Mutational analysis of a minibinder against an ESX-1 secretion-associated protein

The target is an ESX-1 secretion-associated protein from actinomycetes, or possibly one domain of it. The site examined consists of helical surfaces and a connecting loop, and the binder is a 93-residue miniprotein.

Target sequence: MAHTGKEFGTDLYGLKQVANSDLPTVSAAYDSAVDKCASARDGVSGISGVPEQFVAEGGAVADKYQRAHDSVIGLLRKTRENLDETAEALNQAADQYAEDDRAAAARLQQLLDDRGTPKPE

Starting binder sequence: MKKKSLVAVIGEDDDGIKMGLFEFEAEDEKEAKKKAKEKAKEIIKKEFSDFDPDNISAFVSSDKDFMENMKEMKKIVKLFKKIEKKFYKKFLN

The two are predicted to dock like this:
Amino acid sequence: MAHTGKEFGTDLYGLKQVANSDLPTVSAAYDSAVDKCASARDGVSGISGVPEQFVAEGGAVADKYQRAHDSVIGLLRKTRENLDETAEALNQAADQYAEDDRAAAARLQQLLDDRGTPKPE
Amino acid sequence: MKKKSLVAVIGEDDDGIKMGLFEFEAEDEKEAKKKAKEKAKEIIKKEFSDFDPDNISAFVSSDKDFMENMKEMKKIVKLFKKIEKKFYKKFLN
């Protein structure tokens, strides 16, 4: 069962603030982290692989190290993409909720008019 | 004279990336590699037992930049998981 409409409506307003303020700030921090990982990927020496069953034998340790960094970078970028998509979906949901609420109000007024309810005029 | 080294275990699963780090001291490079091998096996057994071994990597180095980079990467991964769980659970459930 979804949460009550009051809780969901309040969360939608808060979600728009998160999507348009907090998420861009976090996205910038993740871009910085990706840059740091990319620099670290290329910038170290003296690295050894440990236990053979979990490190490729015969391969260059530098290549394995770089691929591990690429994996971290890829997951950071993918998760940032998911957060961006979530923010877009939350904005669309909030907009649809407001549109549905407006449409429901308009339909109710039309039904009242059709029933001959006297209008102040 | 003892020298600081760090072993890093990095794994990927359905929840994202997991990292285990262990800093230690060793008298020389041979001892450092031996300690790192033993500790990496321990970390993998305790924290990565449900990971596909092909998705686990482990490294050791006494290089200062390596140690700083691994510590920073772990902080970033932890922060990202915390934010992801907070937002996705709240709004996807």
């Amino acid at each position: 069962m979804a949460h009550t409409g009051k809780e969901f409506g309040t969360d939608l307003y808060g979600l728009k603030q998160v999507a348009n303020s907090d998420l861009p700030t976090v996205s910038a921090a993740y871009d910085s982290a990706v840059d740091k990982c990319a620099s670290a990927r290329d910038g170290v020496s003296g690295i050894s692989g440990v236990p053979e069953q979990f490190v490729a034998e015969g391969g260059a340790v530098a290549d394995k190290y770089q691929r591990a960094h690429d994996s971290v970078i890829g997951l950071l970028r993918k998760t940032r993409e998911n957060l961006d998509e979530t923010a877009e979906a939350l904005n669309q949901a909030a907009d649809q909720y407001a549109e549905d609420d407006r449409a429901a109000a308009a339909r109710l007024q039309q039904l009242l008019d059709d029933r001959g309810t006297p209008k102040p005029e | 004279m003892k020298k600081k080294s760090l072993v890093a275990v990095i794994g990927e699963d359905d929840d994202g990336i997991k990292m285990g780090l262990f800093e230690f001291e060793a008298e020389d490079e041979k001892e450092a590699k031996k300690k790192a091998k033993e500790k990496a096996k321990e970390i993998i057994k305790k924290e990565f037992s449900d990971f596909d071994p092909d998705n686990i990597s482990a490294f050791v180095s006494s290089d200062k930049d390596f140690m700083e980079n691994m510590k920073e990467m772990k902080k970033i991964v932890k922060l990202f998981k915390k934010i992801e769980k907070k937002f996705y659970k709240k709004f996807l459930n």

The site's helical residues lie between Val18 and Arg41 and between Val61 and Thr79 of the target, and its loop runs from Gly43 to Val50. All structures and binding effects described here are calculated, and none is measured. Mutations are always in the binder. Each mutant is built on and compared with the template, the best design up to that point. The first template is the starting binder, which has no reliably predicted position on the target, so its residues have no assignable contacts.

Mutant 1. Ile44Val + Ile76Leu makes conservative changes in the binder's first and second helices. The pair is predicted to be tolerated, with no clear gain, and the template stays. Val44 grazes target Val50, while the binder's Leu76 rests against target Val26 and Leu76. Both side chains remain aliphatic, which may explain the neutral result.

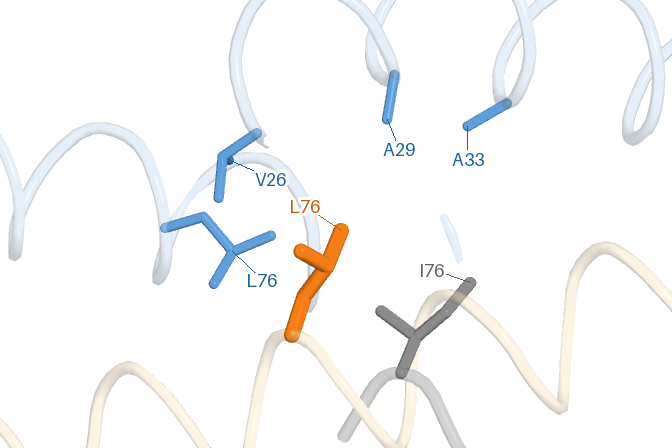
Ile76Leu with target Val26, Ala29, Ala33 and Leu76; in the close-ups, the old side chain is gray, the new one orange and target residues blue. Dashes in these pictures mark polar contacts in a single prediction; the description keeps to bonds found in a majority of the models.

Mutant 2. Val60Asp + Tyr88Leu puts a charge in the third strand and removes a ring from the second helix. The mutant is predicted to bind worse and has no dependable pose. Aspartate suits strands less well than valine, which may contribute.

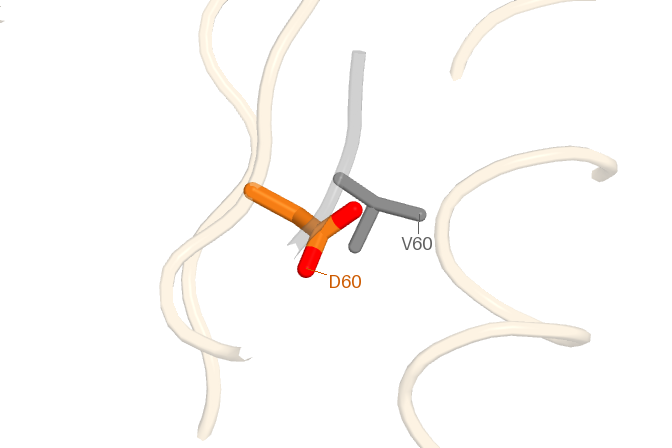
Val60Asp, with the template superimposed on the mutant's pose and no target residue near enough to draw.

Mutant 3. Glu12Arg + Ala36Ile + Asp63Gln + Phe80Tyr alters the first strand, the first helix, a loop and the second helix, respectively. It underperforms in silico. Its placement remains uncertain, so no contact explains the decline.

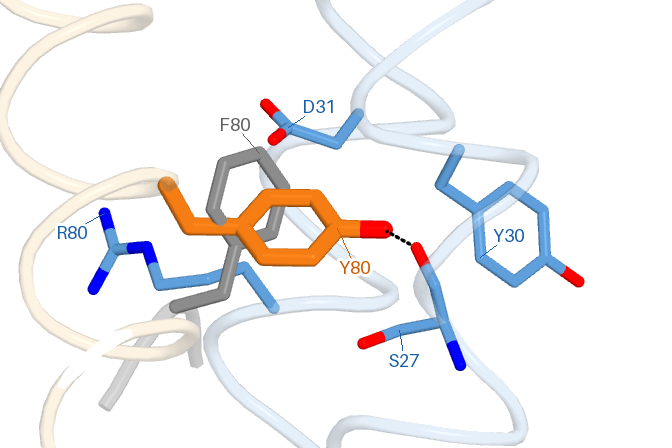
Phe80Tyr with target Ser27, Tyr30, Asp31 and Arg80, the template superimposed on the mutant's pose.

Mutant 4. Glu12Tyr + Met73Trp introduces aromatic rings into the first strand and second helix. The calculation disfavors the pair. The added hydrophobic surface yields no well-defined interface, and the cause of the loss is unresolved.

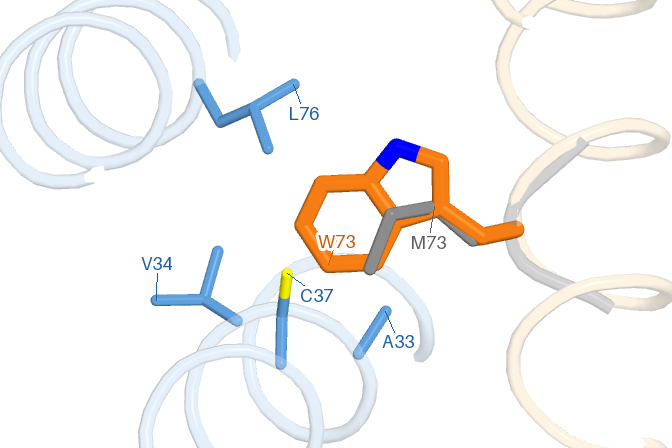
Met73Trp with target Ala33, Val34, Cys37 and Leu76, the template superimposed on the mutant's pose.

Mutant 5. Ile56Val + Ile76Met shortens a third-strand side chain and makes one in the second helix more flexible. These changes are predicted to be tolerated, leaving the template in place. Both preserve hydrophobic character, and neither settles the binding mode.

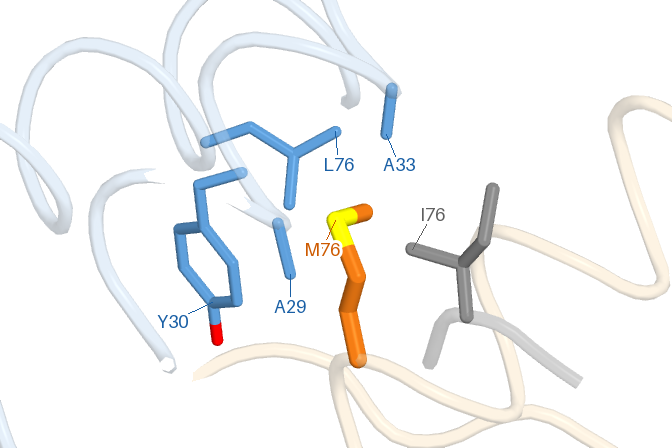
Ile76Met with target Ala29, Tyr30, Ala33 and Leu76.

Mutant 6. Ile56Met + Ser61Pro + Asn69Leu + Ile76Leu changes two positions each in the third strand and second helix. The result is a poorer predicted binder, again without a reliable pose. Proline lacks a backbone NH and could disturb the strand, although its effect is not isolated.

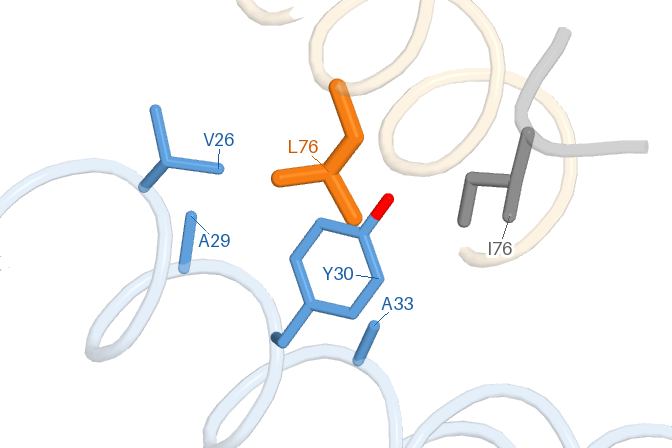
Ile76Leu with target Val26, Ala29, Tyr30 and Ala33, the template superimposed on the mutant's pose.

Mutant 7. Ile44Thr + Phe87Trp adds a hydroxyl to the first helix and enlarges a ring in the second. Predicted binding is essentially unchanged, and the template is retained. No contacts can be assigned with confidence.

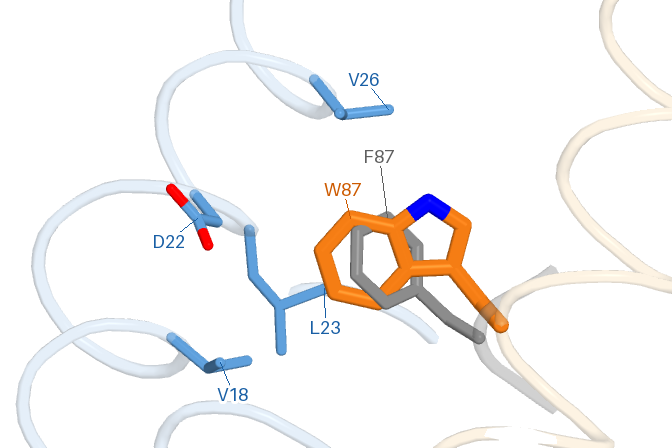
Phe87Trp with target Val18, Asp22, Leu23 and Val26.

Mutant 8. Asp63Glu + Glu72Trp lengthens an acidic loop residue and replaces a second-helix acid with an indole. The combination is predicted to be damaging. The complex is still too uncertain to suggest why.

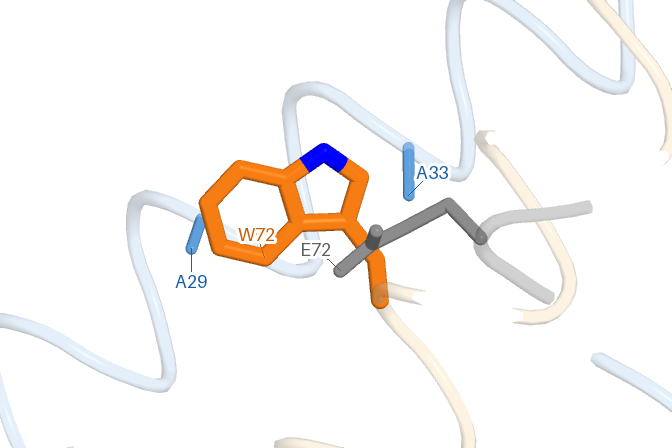
Glu72Trp with target Ala29 and Ala33, the template superimposed on the mutant's pose.

Mutant 9. Phe66Ser + Phe80Asp exchanges two aromatic residues of the second helix for short polar ones. The mutant is predicted to bind far better and becomes the template. A defined pose emerges, in which Ser66 lightly touches target Gly43, and Asp80 lies against target Leu75 and Leu76 while hydrogen-bonding to Thr79. Removing the rings plausibly lets the helix settle against the target, with the carboxylate adding a directional contact. The two contributions cannot be separated.

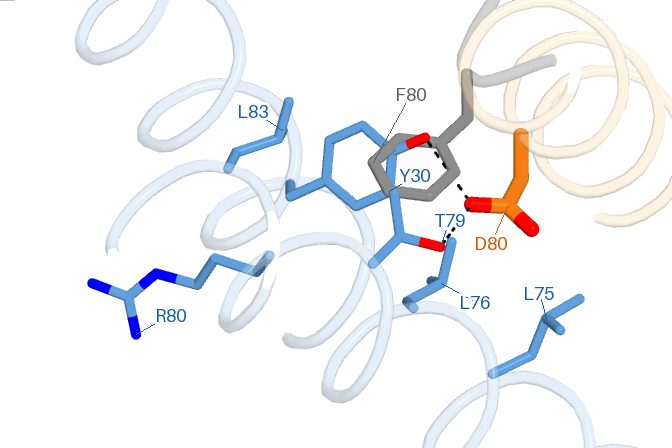
Phe80Asp with target Tyr30, Leu75, Leu76, Thr79, Arg80 and Leu83.

Mutant 10. Met73Leu + Lys74Tyr + Leu79Phe + Glu84Lys lies entirely in the second helix. In the template, Met73 contacts target His69 and Val72, Glu84 grazes target Thr79, and Lys74 and Leu79 have no consistent partner. The mutant outperforms the template in silico, and all four mutations are carried forward. Leu73 and Lys84 keep their predecessors' contacts and Tyr74 remains unengaged, but Phe79 now reaches target Ala29 and Tyr30. A ring suits this nonpolar patch and may account for some of the gain. The pose also shifts: binder Val60 meets target Val50, and binder Asp63 and Ser66 meet target Gly46, while the binder's Val77 and Asp80 lose target Val72 and Leu75, respectively.

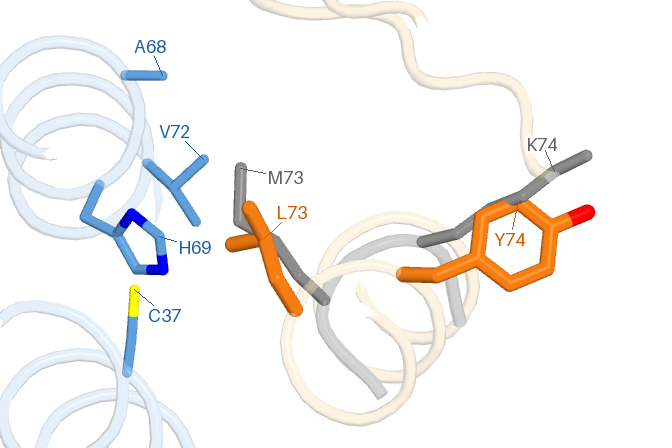
Met73Leu and Lys74Tyr with target Cys37, Ala68, His69 and Val72.

Mutant 11. Lys33Leu + Val60Tyr + Ser61Arg + Leu79 in place of Phe79 (Phe79Leu) alters both helices and the third strand. Lys33 only brushes target Ser48, whereas Val60 makes a backbone hydrogen bond with that residue and lies against it and target Val50. Ser61 bonds to the backbone of target Gly46, and Phe79 covers target Ala29 and Tyr30. The mutant is predicted to bind worse and docks differently. Leu33 meets target Pro51, Tyr60 meets target Pro51 and Phe54, Arg61 hydrogen-bonds to target Tyr65 and His69, and Leu79 moves to target Val26. These contacts apparently fail to compensate for the lost pairing between strand and loop.

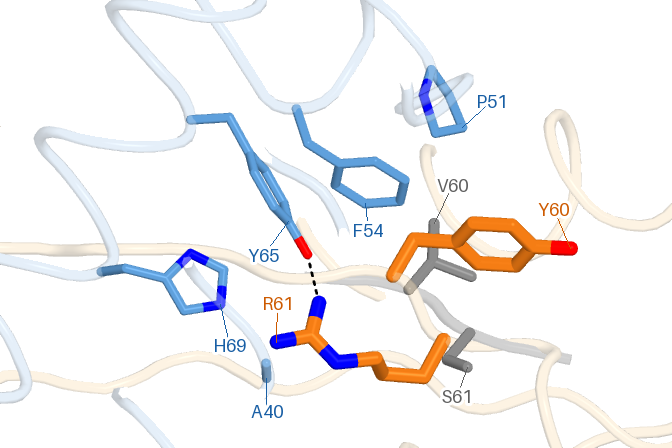
Val60Tyr and Ser61Arg with target Ala40, Pro51, Phe54, Tyr65 and His69, the template superimposed on the mutant's pose.

Mutant 12. Asp63Asn + Asn69Ser changes a loop residue that contacts target Gly46 and a second-helix residue that contacts target Ala40. The calculation strongly favors this mutant, which becomes the template. Asn63 lies against target Ser45, and Ser69 fits beside target Ala40 and Gly43, hydrogen-bonding to the Ala40 backbone and to Tyr65. Binder Ser66 trades target Gly46 and Ile47 for Val44 and a bond to the Ser45 backbone. The backbone of binder Met70 gains a bond to target Tyr65, while binder Ile17 leaves target Ser71. A smaller side chain at 69 and a neutral one at 63 may together allow the close approach that these hydrogen bonds require.

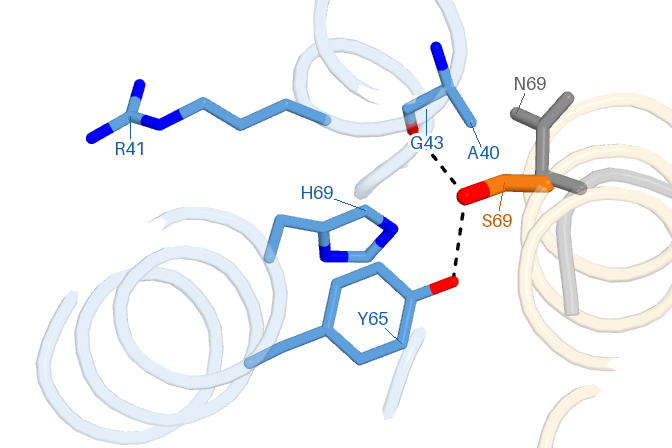
Asn69Ser with target Ala40, Arg41, Gly43, Tyr65 and His69.

Mutant 13. Phe59Leu + Ser66Phe removes a ring from the third strand and restores one to the second helix. Phe59 sits among target Ile47, Val61, Lys64 and Tyr65, and Ser66 contacts target Val44 and bonds to the Ser45 backbone. The pair is predicted to be severely damaging. Leu59 retains only target Lys64 and Tyr65, and Phe66 leans on target Tyr65. The pose shifts, and binder Ala58 and Val60 lose their backbone bonds to target Val50 and Ser48. Leucine may underfill the hydrophobic pocket, while phenylalanine cannot supply serine's hydroxyl.

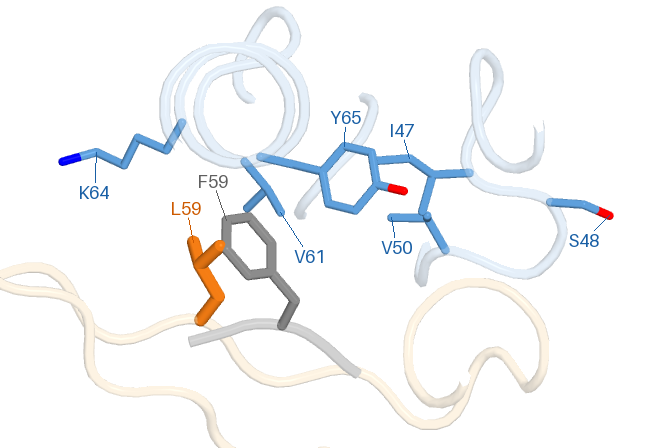
Phe59Leu with target Ile47, Ser48, Val50, Val61, Lys64 and Tyr65.

Mutant 14. Lys33Glu + Asn63Asp + Ser69Phe + Lys84Ile replaces residues that respectively graze target Ser48, contact target Ser45, hydrogen-bond to target Ala40 and Tyr65, and rest on target Thr79. This is a much poorer predicted binder, and its position on the target becomes uncertain. Phe69 is a plausible cause, since it puts a ring where a small hydroxyl fitted closely. Asp63 is compatible with a defined pose in mutant 10, but no mutation is isolated here.

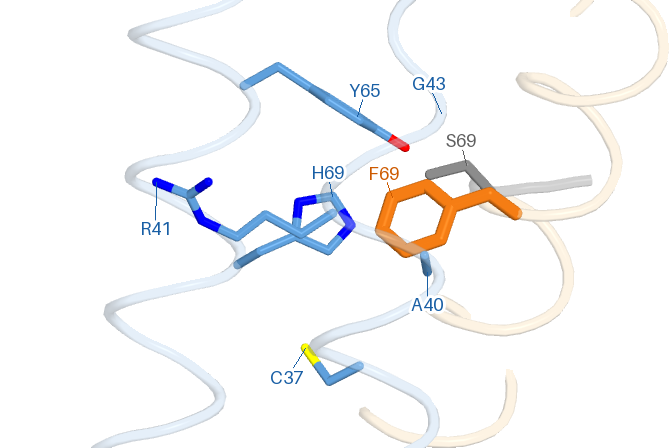
Ser69Phe with target Cys37, Ala40, Arg41, Gly43, Tyr65 and His69, the mutant superimposed on the template's pose.

Mutant 15. Ser61Ala + Met70Phe alters a strand residue that skims target Ser45, Gly46 and Ile47, and a helix residue that contacts target Ile47 and Tyr65. The mutant underperforms by a wide margin in silico. Ala61 has no persistent contact, and Phe70 touches only target Tyr65, without the former backbone bond. Binder Ser57, Asn63 and Ser66 also lose their packing against target Lys64, Ser45 and Val44. A rigid ring may fit beside the target loop less well than flexible methionine, though the lost hydroxyl could also matter.

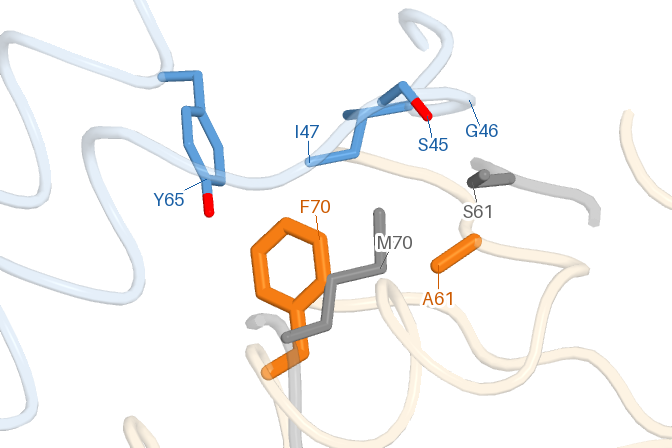
Met70Phe and Ser61Ala with target Ser45, Gly46, Ile47 and Tyr65.

Mutant 16. Ala40Ile + Asp80Tyr enlarges a residue in each helix. The binder's Ala40 is in marginal contact with target Val50, while Asp80 now hydrogen-bonds to target Tyr30 and lies against it and Leu76. Predicted binding is far worse. Ile40 presses on target Val50, and Tyr80 spreads over target Tyr30, Leu75, Leu76 and Thr79, bonding to Tyr30 through the backbone. However, binder Ser57, Ala58 and Ser66 lose their packing against target Lys64, Val50 and Val44. The extra bulk seems to gain local contact at the expense of the overall fit.

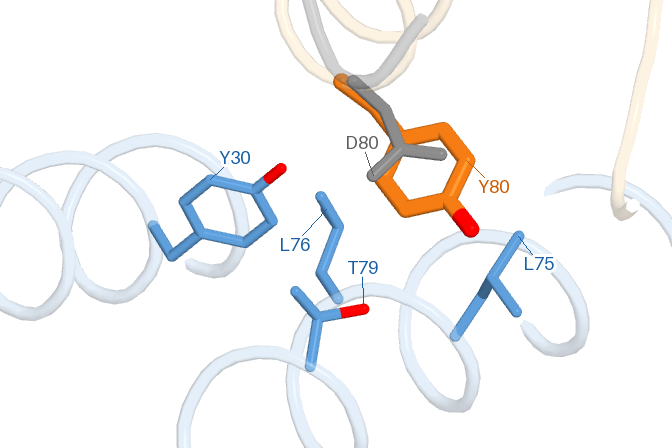
Asp80Tyr with target Tyr30, Leu75, Leu76 and Thr79.

Mutant 17. Phe59Leu + Ser66Arg again replaces the ring between target Ile47, Val61, Lys64 and Tyr65 and the serine beside target Val44 and Ser45. The calculation strongly disfavors it. Leu59 keeps only target Lys64, and Arg66 contacts target Val44 and forms a salt bridge with Glu52, but loses the Ser45 bond. As in mutant 13, the pose shifts and the strand's backbone bonds disappear. The shared Phe59Leu is a likely contributor, but both mutants also put a large residue at 66.

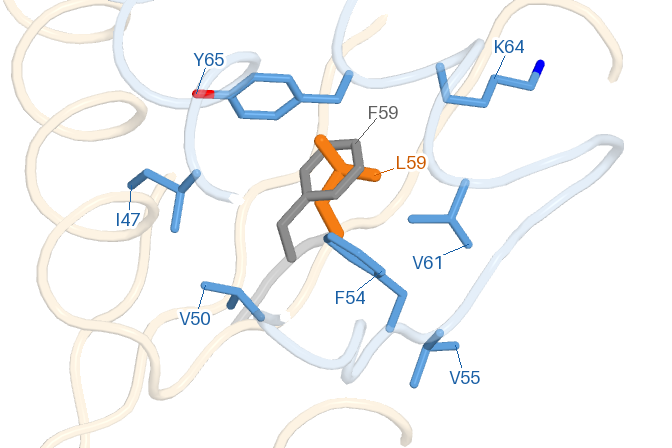
Phe59Leu with target Ile47, Val50, Phe54, Val55, Val61, Lys64 and Tyr65.

Mutant 18. Ala58Val + Met70Leu introduces branching into the third strand and second helix. Ala58 lies against target Val50 and pairs with its backbone, while Met70 contacts target Ile47 and Tyr65 and bonds to the latter through its backbone. The mutant is predicted to bind much worse. Val58 contacts target Phe54 instead of Val50, and Leu70 keeps both packing partners but not the hydrogen bond. Binder Ser57, Asn63 and Ser66 lose the same contacts as in mutant 15. Either branched side chain could hinder the close fit around the target loop.

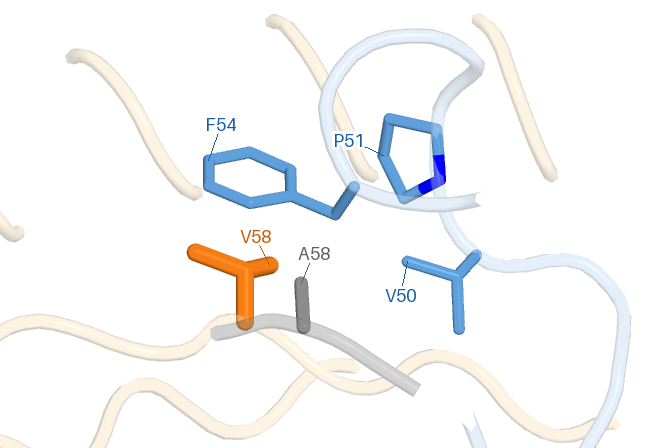
Ala58Val with target Val50, Pro51 and Phe54.

The best design overall is mutant 12, which carries Asp63Asn + Phe66Ser + Asn69Ser + Met73Leu + Lys74Tyr + Leu79Phe + Phe80Asp + Glu84Lys. It is predicted to bind far better than the starting binder, and its modelled interface is well defined.

Final binder sequence: MKKKSLVAVIGEDDDGIKMGLFEFEAEDEKEAKKKAKEKAKEIIKKEFSDFDPDNISAFVSSNKDSMESMKELYKIVKFDKKIKKKFYKKFLN

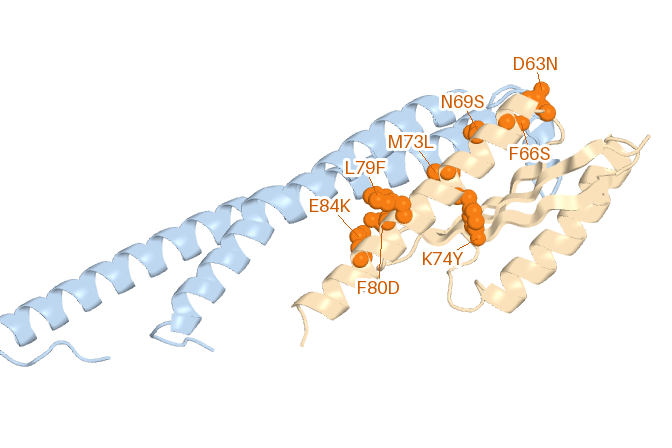
The whole final complex, with the target in pale blue, the binder in pale orange and side chains that differ from the start as orange spheres.

The predictions favor a binder that pairs a strand with the target's loop and lays a helix along its helical surface. In the strand, Ala58 and Val60 make backbone bonds to target Val50 and Ser48, and aromatic Phe59 occupies the pocket formed by target Ile47, Val61, Lys64 and Tyr65. Near the loop, the favored residues are neutral Asn63, small hydroxyl-bearing Ser66 and Ser69, and flexible Met70.

Farther along the binder's helix, hydrophobic Leu73, Ile76, Phe79 and Ile83 cover a surface that includes target Val72, Leu76, Ala33, Tyr30 and Val26. Short, polar Asp80 bonds to target Tyr30. At the helix's end, Lys90 forms a salt bridge with target Asp22 and Phe91 contacts target Val18, although neither is tested by mutation.

The calculations argue against large side chains at binder positions 66 and 69, an aromatic ring at 80, replacement of Phe59 or Met70, and added bulk at 40, 58, 60 or 61. Because every mutant combines several changes, these preferences remain inferences. Across them, new packing or a new salt bridge does not make up for a disturbed fit at the target loop.